Side-chain replacements in a minibinder for 1,4-dihydroxy-2-naphthoyl-CoA hydrolase

The target is 1,4-dihydroxy-2-naphthoyl-CoA hydrolase from Cyanobacteriota: MSFTYNRTVRFQDTDAAGVVYFANVLGICHEAYEESLEASSINLKDFFTNPSVAFPIVHASVDFLRPMFVGDKLLISLIPQKIGVEKFEITYEVTVAEVVVAKAITRHVCIDASSRSKQELPDEIVQWLETNRRDAEGAERRRSREIM

The starting design, and first baseline, is a minibinder of 74 residues: GDDDALFRASITIKNPESIPAGERPTEEDLAKGKVEVKITYKPGDPDAERLYRNPRQRRDALVALFLKLMLQRR

The predicted pose of the binder on its target:
């Protein structure tokens, strides 16, 4: 199964019309990304304050399929994927009661934190990517074998 | 099947090394195309029209959130 994060929509996530403000969906997805790093024993303080390496987001997109309201129980699933020696993407799916309400993508580039030159993904991040890709692929293979 | 999206928003930083470390893109950076923002919505949908009332404001909010996420600070 892909990594999942449970998140109840809070009042502060919504705008004057009572629906989740669109920019806040990316913030909620970022919470899921942080939880996934922690689940792989990556310390968040060390990761986000590392003086040598950083992983800035260089692209993000969101598709809003249904409005989300305060009190909605969100399930955010994510699948990270290596897309180059220095880059990865995360694909997010946000559901409420098994209905997809939003989808998002973020693209991250590994850089030297001082020079800001691109560099290869460190082994710790490659392992995080492989673990989460293997778990998603393993779940798909089990479902395929059950059908056969 | 996600052609039914009420609206879609994206932001891309074309050359992240051109924005100094620890700084956010300025309005000038946006005008020069260093940061590309795209916002589209489903035409004629009442929910999309309600949610998509102020495209400048939505663009600015998206840029602000990206700055927070991209800088890996705060």
């Amino acid at each position: 199964m892909s990594f999942t994060y449970n998140r109840t929509v809070r009042f502060q996530d919504t705008d004057a019309a009572g629906v989740v403000y669109f920019a806040n969906v990316l913030g909620i997805c970022h919470e899921a990304y942080e939880e996934s790093l922690e689940a792989s024993s990556i310390n968040l303080k060390d990761f986000f304050t590392n003086p040598s390496v950083a992983f800035p987001i260089v692209h993000a997109s969101v598709d809003f399929l249904r409005p989300m309201f305060v009190g909605d129980k969100l399930l955010i699933s994510l699948i990270p994927q290596k897309i180059g020696v220095e880059k990865f993407e995360i694909t997010y799916e946000v559901t409420v009661a098994e209905v997809v309400v939003a989808k998002a993508i973020t693209r991250h580039v590994c850089i030297d934190a001082s020079s800001r030159s691109k560099q290869e993904l460190p082994d710790e991040i490659v392992q995080w990517l492989e673990t989460n890709r293997r778990d998603a692929e393993g779940a798909e293979r089990r479902r395929s074998r059950e059908i056969m | 099947g996600d052609d039914d999206a009420l609206f879609r928003a994206s932001i891309t930083i074309k050359n992240p090394e051109s924005i100094p470390a620890g700084e956010r893109p300025t309005e000038e950076d946006l005008a020069k195309g260093k940061v590309e923002v795209k916002i589209t919505y489903k035409p004629g949908d009442p929910d999309a029209e309600r949610l998509y009332r102020n495209p400048r404001q939505r663009r600015d909010a998206l840029v602000a959130l990206f700055l927070k996420l991209m800088l890996q600070r705060r």

Every verdict on binding comes from a prediction of the interface, so structures and outcomes alike are computed rather than measured.

The first step changes isoleucine 13 to valine in the binder's first strand, and the variant performs on a par with the baseline in silico. Both residues make a backbone-to-backbone hydrogen bond with target Val58. Such a bond does not involve the side chain, which probably explains why trimming one carbon matters little. Ile13 stays.

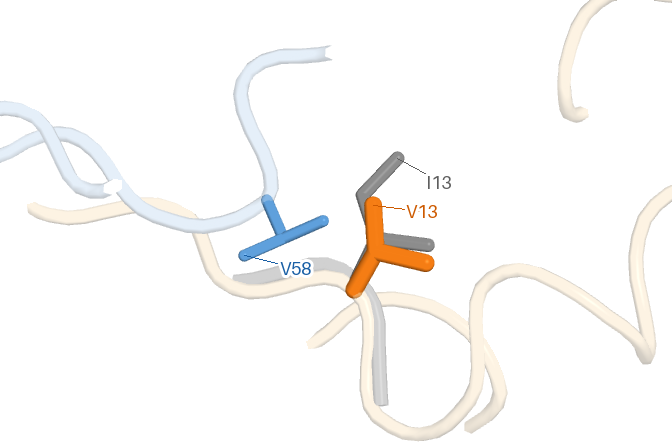
Isoleucine 13 to valine beside target Val58, with the old side chain in gray, the new one in orange and the target in blue. Throughout, dashed lines are the polar contacts of just the one model drawn; the description keeps to bonds found in a majority of the models.

Changing asparagine 54 to phenylalanine in a binder loop leaves predicted binding about the same. Neither residue holds a steady contact with the target, so the added aromatic ring appears to have no surface to bury. The baseline keeps Asn54.

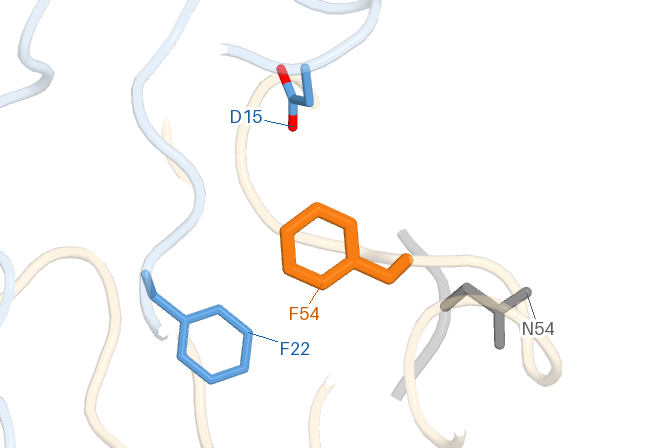
Asparagine 54 to phenylalanine, with target Asp15 and Phe22.

The next replacement, isoleucine 19 to leucine, matches the baseline in silico. This loop residue only grazes target Arg116 in either form, and moving the branch point of the side chain adds no contact. Ile19 is retained.

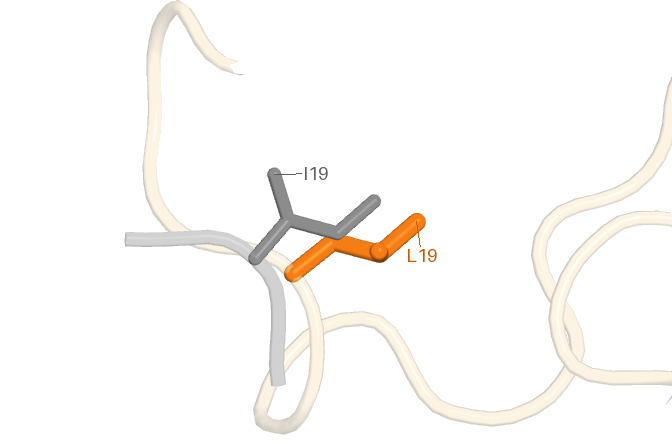
Isoleucine 19 to leucine, with no target residue near enough to be drawn.

With aspartate 2 to lysine, the computed result is essentially unchanged. Binder Asp2, in the N-terminal loop, lies near the like charge of target Asp63. Lysine removes that pairing but finds no steady partner, while binder Leu51 gains contact with target Pro67. The apparent repulsion may cost little at a chain end that can move, and Asp2 stays.

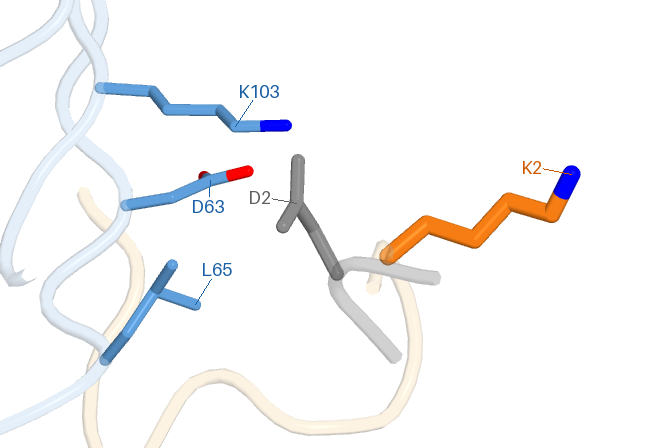
Aspartate 2 to lysine, with target Asp63, Leu65 and Lys103.

In the same loop, alanine 5 to phenylalanine performs level with the baseline in silico. The alanine rests against target Asp63, whereas the ring merely brushes target Phe64 and Leu65. The extra bulk seems to find no snug seat, and it is not carried forward.

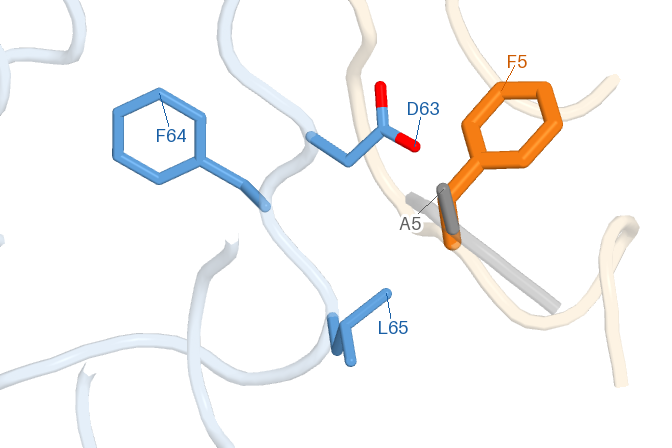
Alanine 5 to phenylalanine, with target Asp63, Phe64 and Leu65.

Changing proline 16 to leucine gives a design that outperforms the baseline in silico. In the loop after the binder's first strand, proline lies against target Val58. Leucine instead reaches target Pro56 and Ile111 while keeping the backbone hydrogen bond to target Arg116. Its longer, branched side chain probably covers this nonpolar patch better. Although binder Ile11 loses a backbone hydrogen bond to target His59, the Leu16 design becomes the baseline.

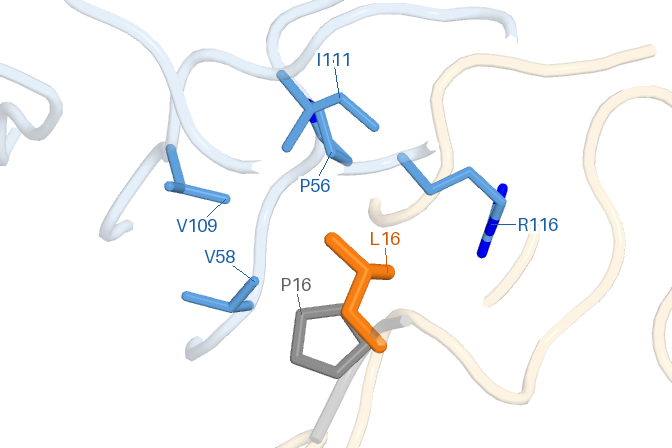
Proline 16 to leucine, with target Pro56, Val58, Ile111 and Arg116.

At the same position, leucine 16 to valine underperforms in silico. Valine touches target Val58 but gives up Pro56, Ile111 and the hydrogen bond to Arg116. It is still hydrophobic, so the likely shortcoming is reach: like proline, it seems too short to span the patch. Leu16 stays.

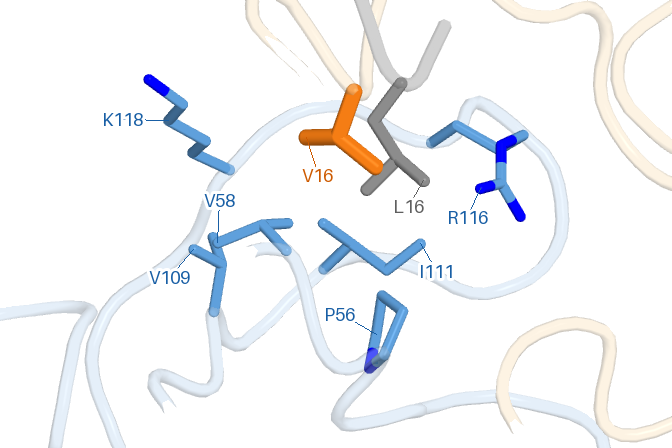
Leucine 16 to valine, with target Pro56, Val58, Ile111 and Arg116.

The baseline also outperforms leucine 16 to methionine in silico. Methionine meets target Pro56 and Val58, and binder Ile13 gains packing against Val58, but the contact with target Ile111 and the bond to target Arg116 are gone. Length alone thus appears insufficient. Of the four residues tried here, only leucine, with its forked tip, engages Ile111, and it is kept.

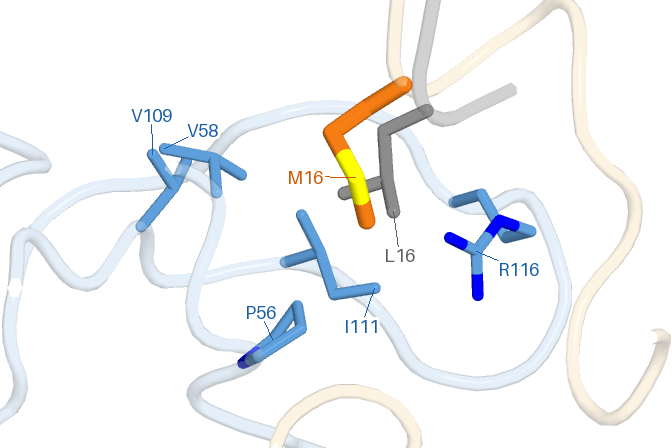
Leucine 16 to methionine, with target Pro56, Val58, Ile111 and Arg116.

The next step combines isoleucine 13 to methionine with phenylalanine 66 to serine, and the pair underperforms in silico. Met13 keeps the backbone bond to target Val58 and adds packing there. In the binder's third helix, Ser66 loses the ring's faint contact with target Ala60. Binder Leu16 slips from target Ile111 toward Val58, and both Leu16 and Ile19 lose their backbone bonds to target Arg116. This loosening of the loop may explain the result, but neither replacement can be blamed separately. Both are dropped.

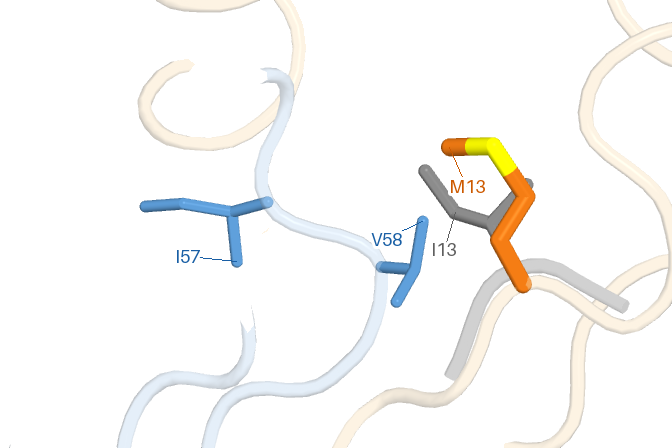
Isoleucine 13 to methionine, with target Ile57 and Val58.

Made alone, isoleucine 13 to phenylalanine underperforms the baseline in silico. The ring adds packing against target Val58 and the backbone bond there survives, yet binder Leu16 loses its bond to target Arg116. Since the smaller valine is tolerated in the starting design, a reasonable inference is that bulk at this position disturbs the adjoining loop. Ile13 remains.

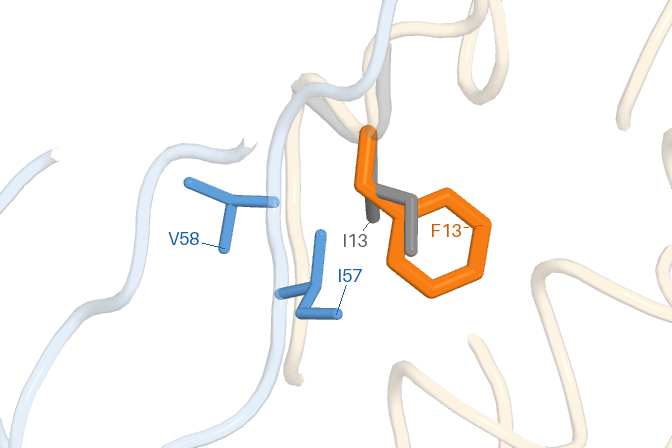
Isoleucine 13 to phenylalanine, with target Ile57 and Val58.

Changing arginine 8 to leucine makes the design underperform by a wide margin in silico. From the binder's first strand, Arg8 lies against target Asp63 and forms a salt bridge with it. Leucine cannot pair with that charge, and the binder shifts: Leu8 now bonds to the backbone of target Phe64 and sits against Leu65 and Arg66. Binder Leu6 loses its hold on target Phe64 and Leu65, binder Phe7 leaves target Phe22, and binder Ala9 and Ile11 take new backbone partners. The salt bridge probably helps set the register, the alignment of one strand against the other. Arg8 is kept.

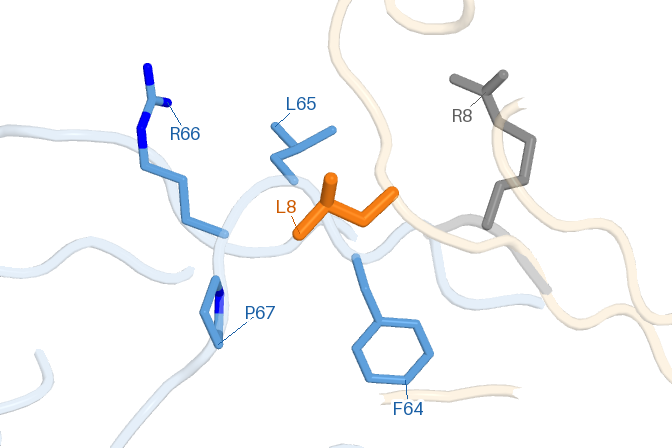
Arginine 8 to leucine, with the old binder laid onto the new pose beside target Phe64, Leu65, Arg66 and Pro67.

One position along, alanine 9 to glutamate underperforms in silico. Both residues contact target Phe22 and bond to the backbone of target Val62, so the contacts do not explain the loss. One possibility is the cost of drawing a carboxylate out of water to sit beside a nonpolar ring. The baseline retains Ala9.

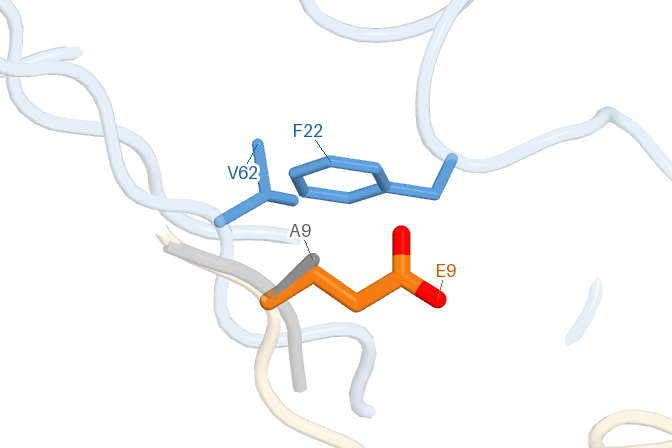
Alanine 9 to glutamate, with target Phe22 and Val62.

In the binder's second helix, tyrosine 52 to leucine underperforms the baseline in silico. Tyrosine skims target Phe64 and Pro67, while leucine makes no lasting contact. Elsewhere, binder Gln57 gains a backbone hydrogen bond to target Tyr21, and binder Leu16 loses its bond to target Arg116. The ring may help seat the binder more than its light contacts suggest, and Tyr52 stays.

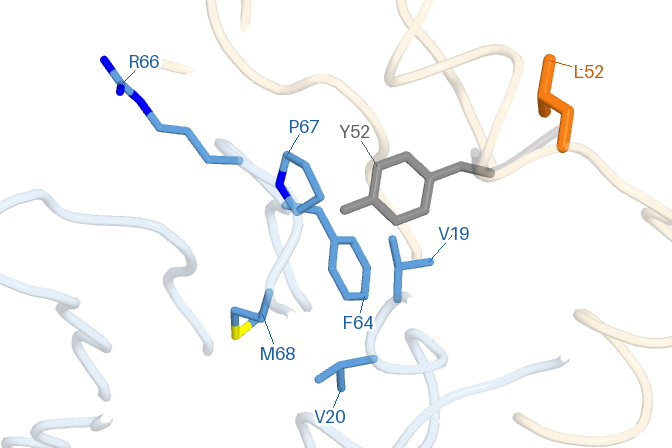
Tyrosine 52 to leucine, with target Val19, Phe64 and Pro67.

Changing tyrosine 52 to phenylalanine yields a design comparable to the baseline in silico. The ring now settles against target Phe22, which binder Ala9 ceases to touch, while binder Ile13 and Leu69 gain packing against target Val58 and Leu26, respectively. Taken with the leucine result, this suggests that the aromatic ring matters and the hydroxyl is dispensable. With no clear gain, the baseline keeps tyrosine.

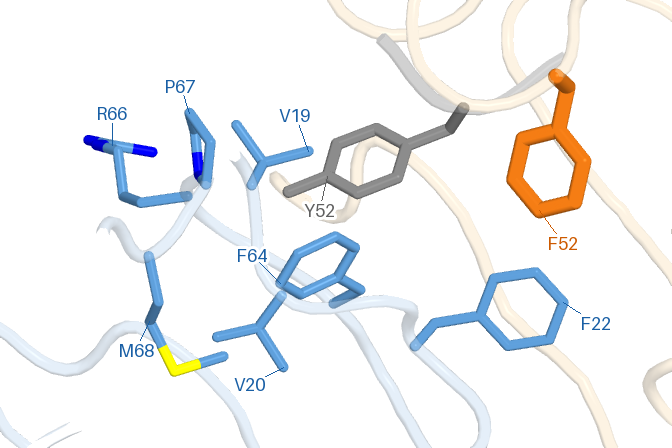
Tyrosine 52 to phenylalanine, with target Phe22, Phe64 and Pro67.

Together, arginine 8 to asparagine and isoleucine 19 to asparagine underperform in silico. Asn8 trades the salt bridge for hydrogen bonds to target Asp63 and the backbone of Val62. Asn19 only brushes target Arg116, where Ile19 makes a backbone bond. Binder Asp2 gains contacts with target Asp63 and Leu65, but binder Leu16 loses target Ile111. The cost could lie in the missing charge pair, the loosened loop or both, and neither replacement is kept.

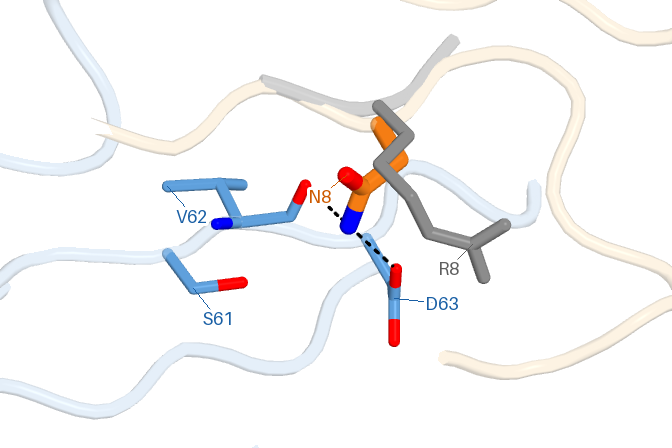
Arginine 8 to asparagine, with target Ser61, Val62 and Asp63.

With phenylalanine 7 to aspartate, the design underperforms severely in silico. Binder Phe7 lies against the rings of target Phe22 and Phe64 and bonds to the backbone of the latter. The variant cannot be placed on the target with any confidence, so its contacts are unknown. A short, charged side chain presumably both removes the aromatic packing and resists burial. Phe7 remains.

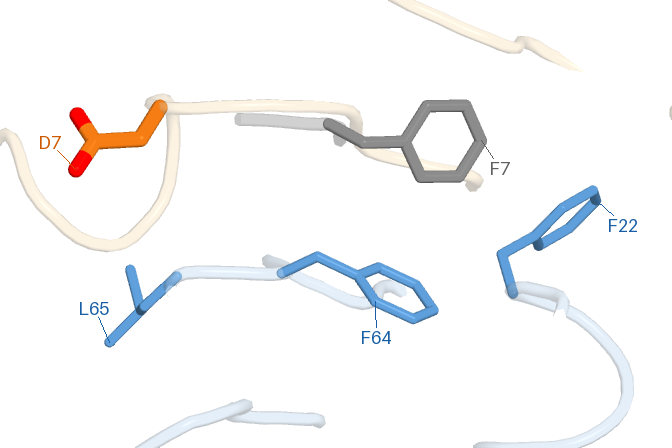
Phenylalanine 7 to aspartate, with the variant laid onto the earlier design's pose beside target Phe22, Phe64 and Leu65.

In the binder's third helix, leucine 65 to glutamate outperforms the baseline in silico. Leucine makes only glancing contact with target Ala23, whereas glutamate rests against it. Its methylene groups may supply that packing while the charged tip stays in water, although so small a contact change is an incomplete explanation. Glu65 joins Leu16 in the baseline.

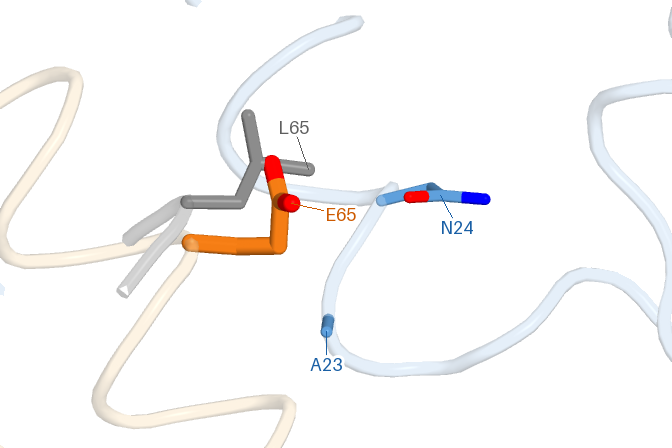
Leucine 65 to glutamate, with target Ala23 and Asn24.

Pairing phenylalanine 66 to alanine with leucine 69 to isoleucine produces a design that outperforms the baseline in silico. In the baseline, binder Phe66 lies against target Leu26 and Ala60; Ala66 meets target Phe22 instead. Ile69 keeps leucine's contacts with target Leu26 and His30 and adds Ala23, which binder Glu65 no longer touches. Removing the large ring may let the helix settle more favorably, but neither replacement is tested alone, so the credit belongs to the pair. Both are carried forward.

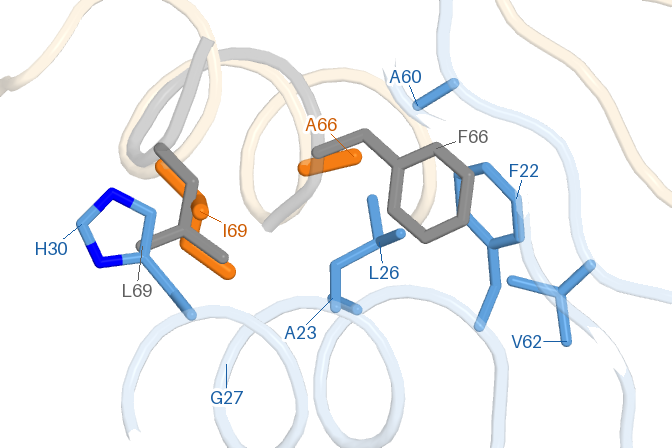
Phenylalanine 66 to alanine and leucine 69 to isoleucine, with target Phe22, Ala23, Leu26, His30 and Ala60.

The best design carries Leu16, Glu65, Ala66 and Ile69. It far outperforms the starting design in silico, and its interface is predicted with confidence.

Its sequence is: GDDDALFRASITIKNLESIPAGERPTEEDLAKGKVEVKITYKPGDPDAERLYRNPRQRRDALVAEALKIMLQRR

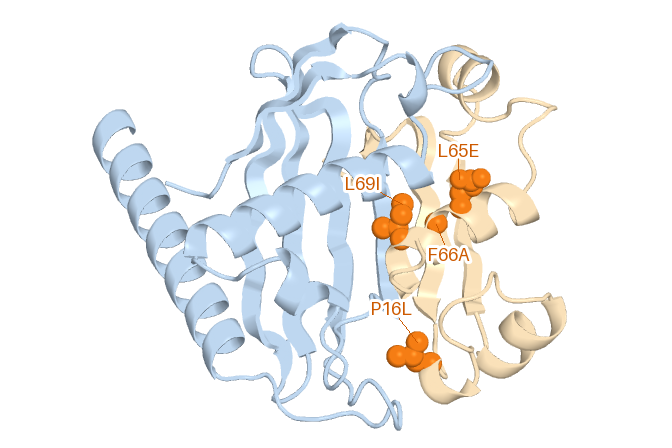
The final complex, with the target in pale blue, the binder in pale orange and the side chains that differ from the start as orange spheres.

Against this target, the predictions favor a binder strand, residues 6 to 13, that pairs through its backbone with target Phe64, Val62, Ala60 and Val58. On that strand they favor an aromatic ring at position 7 against target Phe64, arginine at 8 opposite target Asp63, a small nonpolar residue at 9, and isoleucine or valine at 13. In the following loop, leucine at 16 best covers target Pro56, Val58 and Ile111, while the backbone of binder Ile19 holds target Arg116.

In the binder's helices, the predictions favor an aromatic residue at 52, glutamate over leucine at 65, and alanine at 66 together with isoleucine at 69, facing target Phe22, Ala23, Leu26 and His30. Binder Leu62, against target Tyr21 and Phe22, and binder Met70, along target Ile57 to Ala60, also contribute modelled contacts, though neither is varied. Aromatic rings at loop positions 5 and 54 bring no predicted benefit. The changes to avoid, according to the predictions, are acidic side chains at binder positions 7 and 9, loss of the positive charge at 8, extra bulk at 13, a shorter or unbranched side chain at 16, and loss of the ring at 52.